# Mutating a minibinder against carbon storage regulator

The starting design was an 81-residue minibinder, and its target was the carbon storage regulator from Alphaproteobacteria.

Target sequence: MALILGVKIGDVVDVAERWVAVLSIDTRESATLIGSGGQKITVSSDQMTQVAPDVWIGLGPDAATSRLRLVFDAPRHIPITRRHD

Starting binder: SKPPPPKPAGPYADEYEEPDGPDEPYTPEQLRRKFGWIRPLLRRSMRGESAKEIAEAMGEVKDASRRAVARAEEAARAAAS

Computed backbone of the complex, before any changes:
Amino acid sequence: MALILGVKIGDVVDVAERWVAVLSIDTRESATLIGSGGQKITVSSDQMTQVAPDVWIGLGPDAATSRLRLVFDAPRHIPITRRHD
Amino acid sequence: SKPPPPKPAGPYADEYEEPDGPDEPYTPEQLRRKFGWIRPLLRRSMRGESAKEIAEAMGEVKDASRRAVARAEEAARAAAS
């Protein structure tokens, strides 16, 4: 399953019992997140990065200075939701 | 080094959400609020780690918050000029 979430710097996405938070957009093709385990996660447009068992994350097209699309590749039963204020 | 190409997207099920609010960056005040709760959330989630690891992760969030807020303040100033 592929899921695309539009996010801004400062947003948090819950991934099952874990989460990732958006720290910065570094280039048009990469961004930096921080995971619930304290790890920095670089997401990029040209590869997927594993953030949980069976869950991969990448950077979708049209990243901008303040906005990016996160692409999640995960089984349908794994809940992935963007937190709202 | 160059990472391999992204894995192909799987079948679409429920496929995207837009960011909250207007299609523009968060304001400095919004960013302060967002990062202001990320730090305690991170501290709570890292309970099994050493104090050094926690301090490093907290520092990364603090630095990112400072940069994001400064950029947003600069953008607001430029728009007002």

A short binder strand, E15 to E17, paired with the target's backbone at I4 and G6. An acidic loop then ran past target K8, R67, R82 and H84. The binder's first helix covered target I9, V12, W19 and L23, while its second rested against target I34, G38 and K40.

All structures and binding outcomes here came from computation, and none was measured. Each mutant was a modified copy of the best binder so far, the incumbent.

## 1. E18→S, D23→E, S45→Y

E18's backbone hydrogen-bonded to target R82, D23 formed a salt bridge with target R67, and S45 nestled against target W19 and S36. The mutant ranked far worse, with no reliable pose. Tyrosine may have overfilled the serine's space, though the loop mutations could also have been responsible.

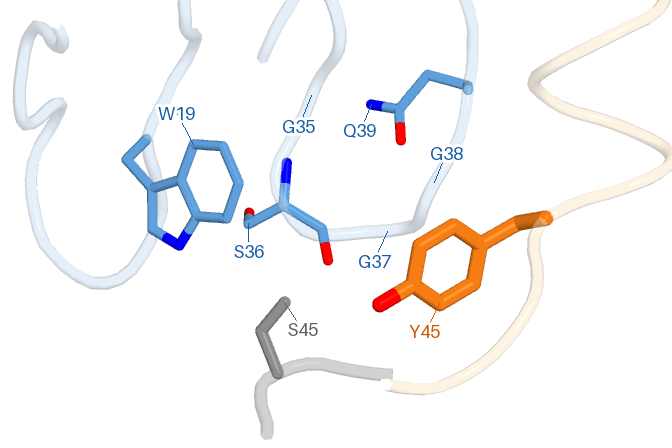
S45→Y near target W19 and S36, with the old side chain gray, the new one orange and target residues blue. Dashes in these pictures mark polar contacts in a single prediction; the text follows the consensus of the predictions, so the two can differ.

## 2. P4→K, A13→Y, M46→F

P4 touched target Q47, A13 grazed target A2, and M46 lay over target G37 and G38. The ranking hardly moved, so the incumbent stayed. K4 and F46 kept the same partners, and Y13 reached target I4. Lacking side chains, the glycines probably offered room for either methionine or a ring.

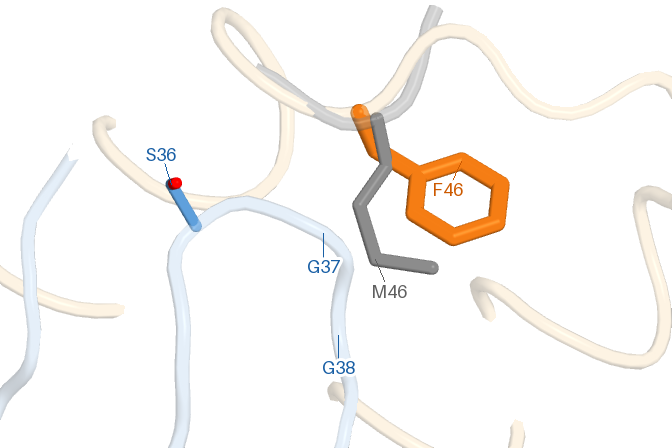
M46→F beside target S36, G37 and G38.

## 3. P8→A, P19→V, E60→K

P8 had no lasting contact, P19 sat against target G6 and R67, and E60 paired with target K40. This combination ranked far worse and could not be placed confidently. Losing prolines may have loosened the chain, or the new lysine may have repelled target K40.

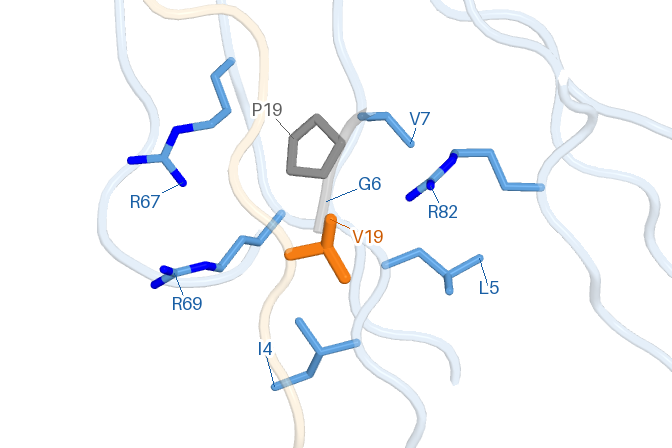
P19→V near target G6, R67 and R82.

## 4. D20→E

D20 made a backbone hydrogen bond to target K8, a salt bridge with target R82, and both packing and a hydrogen bond with target H84. The mutant ranked better and became the incumbent. E20 retained only the H84 interactions. Its extra methylene may have suited that reach, but the contacts alone did not explain the gain.

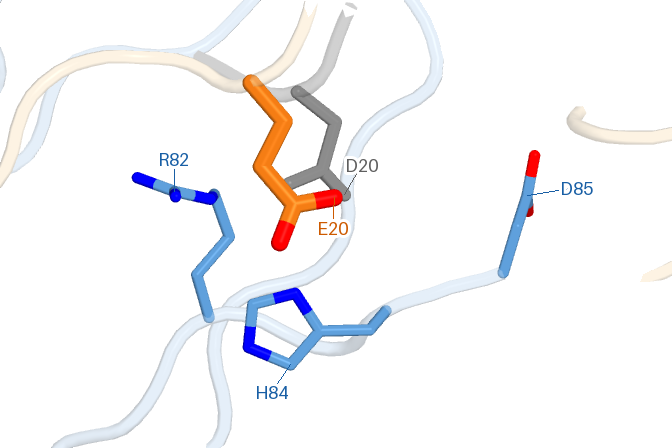
D20→E beside target R82, H84 and D85.

## 5. R33→M, L41→F, L42→I

R33 had no regular partner. Both leucines leaned on target W19, with L41 also reaching target R83. The result ranked far worse, and no convincing pose emerged. Although both leucine replacements were hydrophobic, a rigid ring or an earlier branch may have fitted the tryptophan poorly.

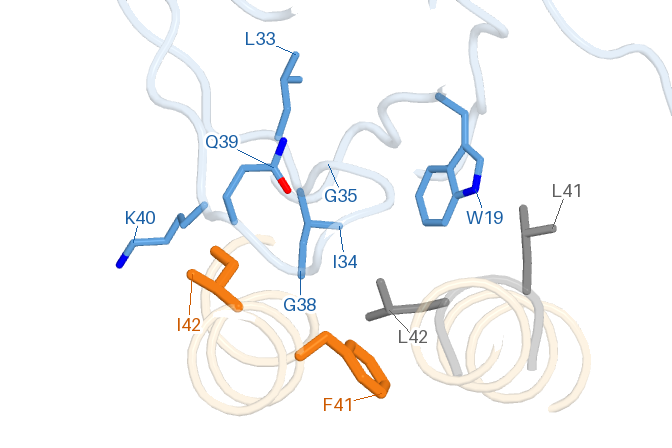
L41→F and L42→I near target W19 and I34.

## 6. E20→A, F35→D, L41→Q

E20 engaged target H84, F35 covered target I9, G10 and L23, and L41 met target W19 and R83. Together these mutations ranked far worse, leaving the pose uncertain. Putting polar groups against a greasy surface is usually costly, but the loss of E20 confounded that reading.

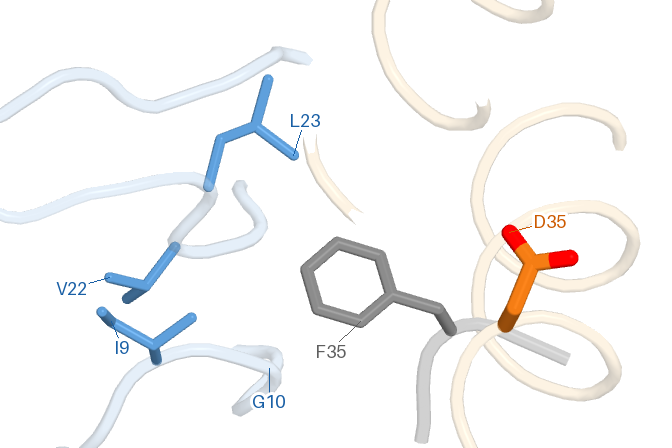
F35→D near target I9, G10 and L23.

## 7. G21→Q

G21, in the acidic loop, only brushed target K8 and R67. This single mutation ranked far worse, with no dependable pose. Glycine permits backbone angles that other residues resist, so it probably let the loop turn as needed.

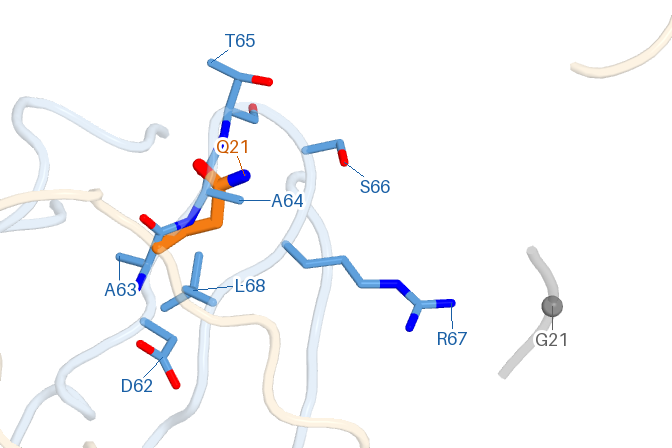
G21→Q near target T65, S66 and R67.

## 8. D14→L

D14, just before the strand, touched target M1 and hydrogen-bonded to the backbone of target A2. The mutant ranked about level and was not kept. L14 made no stable contact, and neighboring A13 and E15 lost contacts too, while binder W37 gained one with target D85. This end of the strand pairing appeared dispensable.

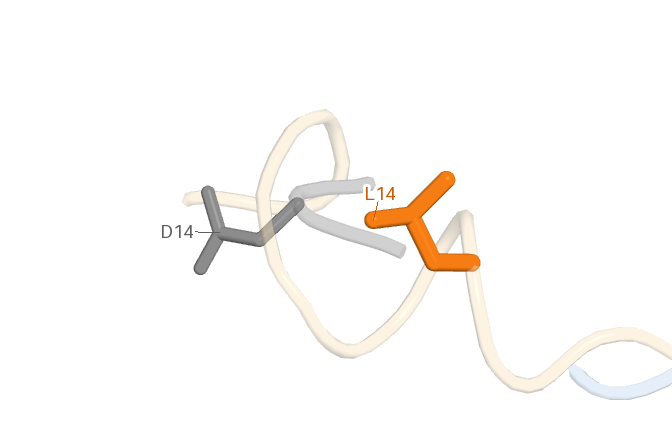
D14→L, with no target residue close enough to draw.

## 9. P25→Y, S45→T, A57→I

P25 rested on target S66, S45 hydrogen-bonded to target W19 and touched S36, and A57 faced target G38. The trio ranked far worse and yielded no trustworthy pose. Each mutation added bulk, making crowding plausible, though its location was unclear.

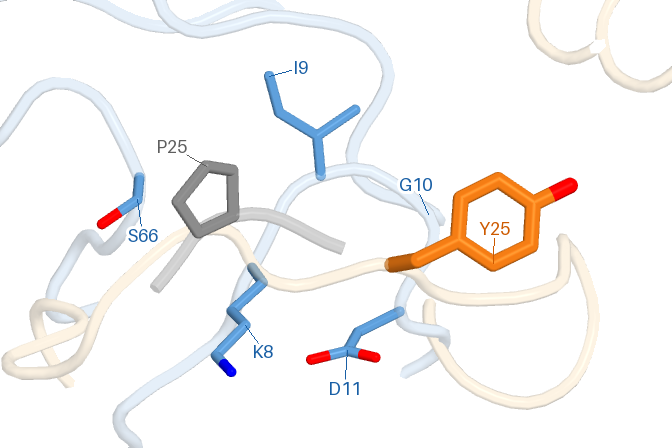
P25→Y near target K8, I9 and S66.

## 10. P4→L, Y16→F, E24→I

In this incumbent, P4 lay on target W56. Y16 touched target I4 and hydrogen-bonded to R69, while E24's backbone bonded to target K8. The mutant ranked far worse, without a settled pose. Losing the tyrosine hydroxyl, a loop charge or the proline could each have contributed.

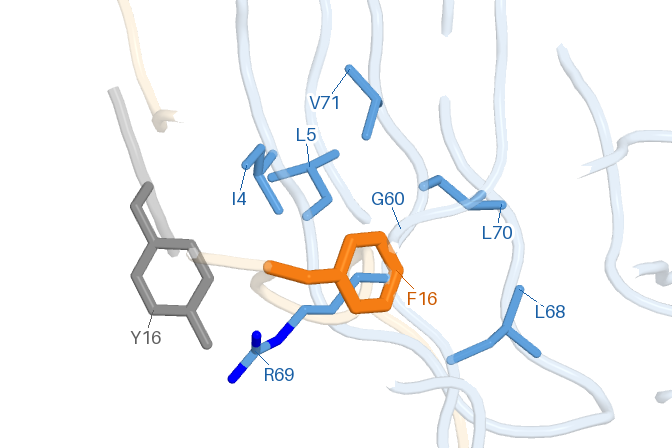
Y16→F near target I4 and R69.

## 11. E20→A

Here the glutamate that packed against and hydrogen-bonded to target H84 was trimmed on its own. It ranked far worse, and no credible pose remained. Since aspartate and glutamate both supported a pose, this position probably needed an acidic group near the histidine. This mutation alone could have accounted for mutant 6.

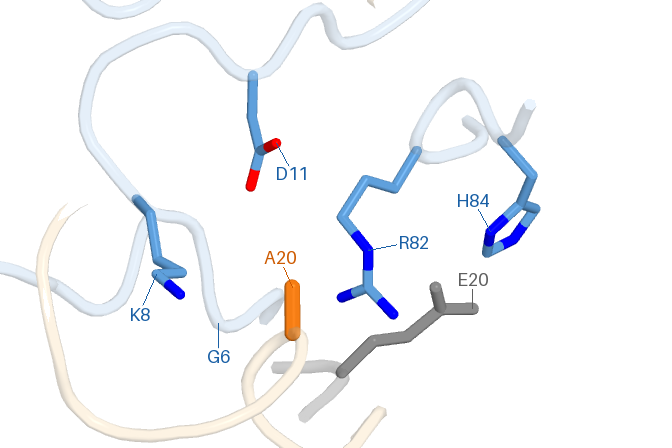
E20→A near target K8, R82 and H84.

## 12. P4→E

P4, in the binder's N-terminal tail, lay against target W56. The mutant ranked far worse. E4 found no lasting partner, and binder D23 lost its hydrogen bond to target S66. Lysine had been tolerated in mutant 2, where the tail sat differently, so proline was not always required. Negative charge may have been unwelcome, but the contacts did not explain so large a drop.

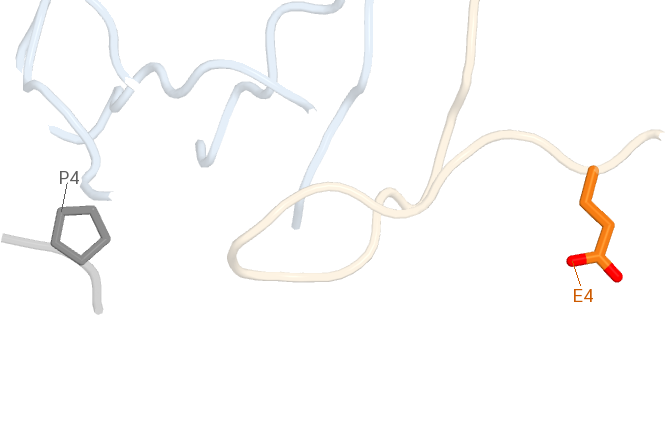
P4→E, with no target residue within drawing range.

## 13. P5→Y, K7→S, E60→L

P5 and K7 skimmed target M48, with K7 also near target G60, P61 and V71. E60 rested on target K40. This set ranked better, and all three mutations entered the incumbent.

Y5 and S7 had no persistent contacts, whereas L60 packed against target I34. Elsewhere, binder D14 gained a salt bridge with target R76, E15 reached target L3, and S45 switched its hydrogen bond from target W19 to the S36 backbone. Leucine against isoleucine was a plausible benefit, but it was never tested apart from the tail mutations.

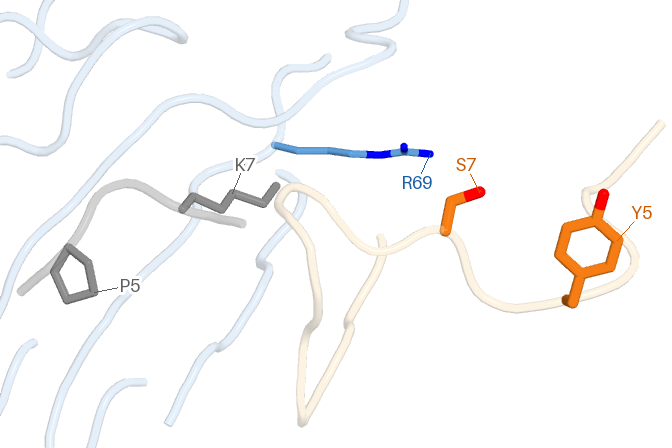
P5→Y and K7→S, shown with target R69.

## 14. Y16→D, D23→W, R33→Y

Y16 contacted target I4 and R69, D23 hydrogen-bonded to target S66 and paired with R67, and R33 had no consistent partner. The mutant ranked far worse, its placement unresolved. Losing either the tyrosine's packing or the aspartate's salt bridge was a possible cause.

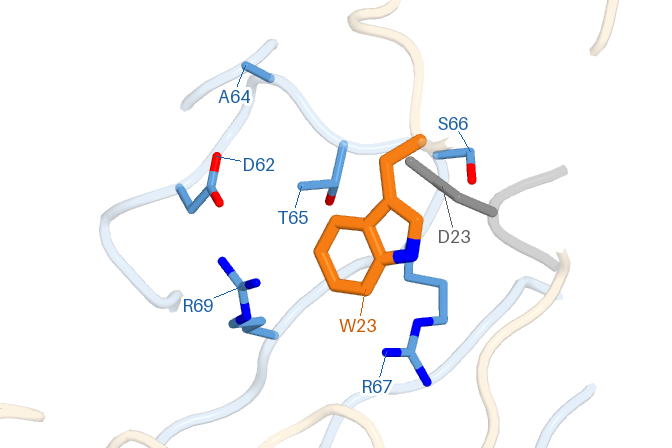
D23→W near target S66, R67 and R69.

## 15. E17→R, K34→H, S45→N

E17 paired with the target strand and formed a salt bridge with target R82. K34 bridged to target D11 and D85, and S45 touched target W19 and S36. The combination ranked far worse.

R17 kept the backbone bond to target I4 and reached target L3 and I80, but lost G6 and R82. H34 merely grazed target I9 and G10, and N45 lost its footing. Binder E18 also lost salt bridges with target R67 and R69. Disrupted charge pairing probably contributed, though no mutation was isolated.

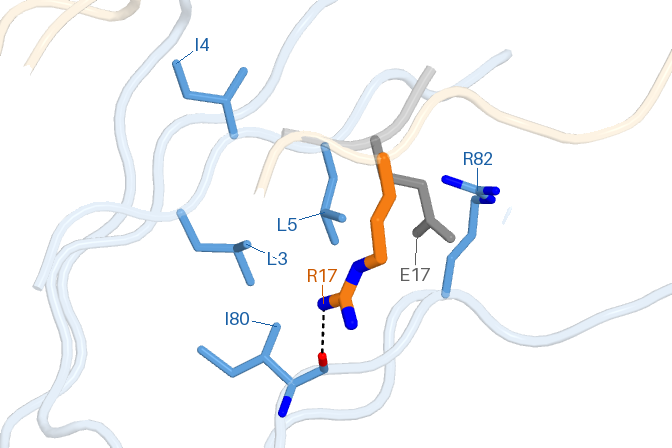
E17→R beside target L3, I4, L5 and R82.

## 16. D23→N, Y26→F, L41→F

D23 engaged target S66 and R67. Y26 lay along target K8 and I9 and hydrogen-bonded to D11, while L41 touched target W19 and R83. The mutant ranked far worse and lacked a reliable pose. These conservative-looking swaps removed a charge and a hydroxyl and enlarged a leucine, any of which might have mattered.

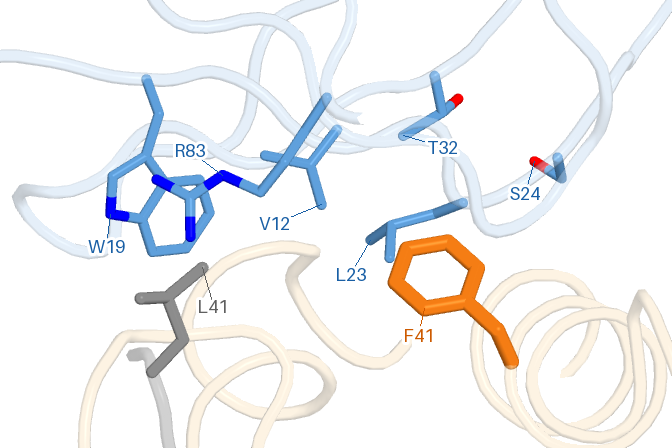
L41→F near target V12, W19 and R83.

## What this target wants from a binder

The best design was mutant 13, which carried P5→Y, K7→S, D20→E and E60→L and ranked better than the start, with a confidently predicted interface.

Final binder: SKPPYPSPAGPYADEYEEPEGPDEPYTPEQLRRKFGWIRPLLRRSMRGESAKEIAEAMGLVKDASRRAVARAEEAARAAAS

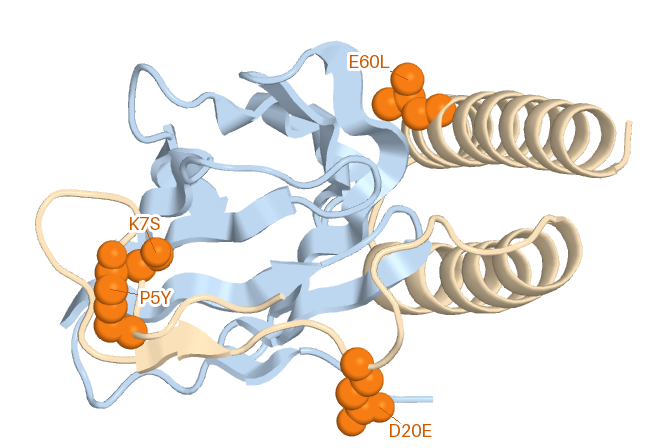
The final complex, with the target pale blue, the binder pale orange and the mutated side chains as orange spheres.

The predictions favored a binder strand at positions 15 to 17 paired with the target's edge, followed by an acidic loop. Single mutations gave the clearest guidance: glutamate at binder position 20 for target H84, glycine at 21, and no glutamate at 4. Binder E17, E18 and D23 complemented target R82, R69 and R67, while K34 paired with target D11 and D85.

The favored models also kept binder tyrosines at 16 and 26 for packing and hydrogen bonding, and a small serine at 45. Hydrophobic F35, I38, L41, L42, L60 and V61 covered the target surface formed by I9, V12, W19, L23 and I34. Binder positions 13, 14 and 46 appeared more forgiving.

The predictions disfavored combinations that broke the charge pairs, enlarged S45 or reshaped the leucines against target W19. Those mutations always came in groups, so the warning against any one of them remained tentative.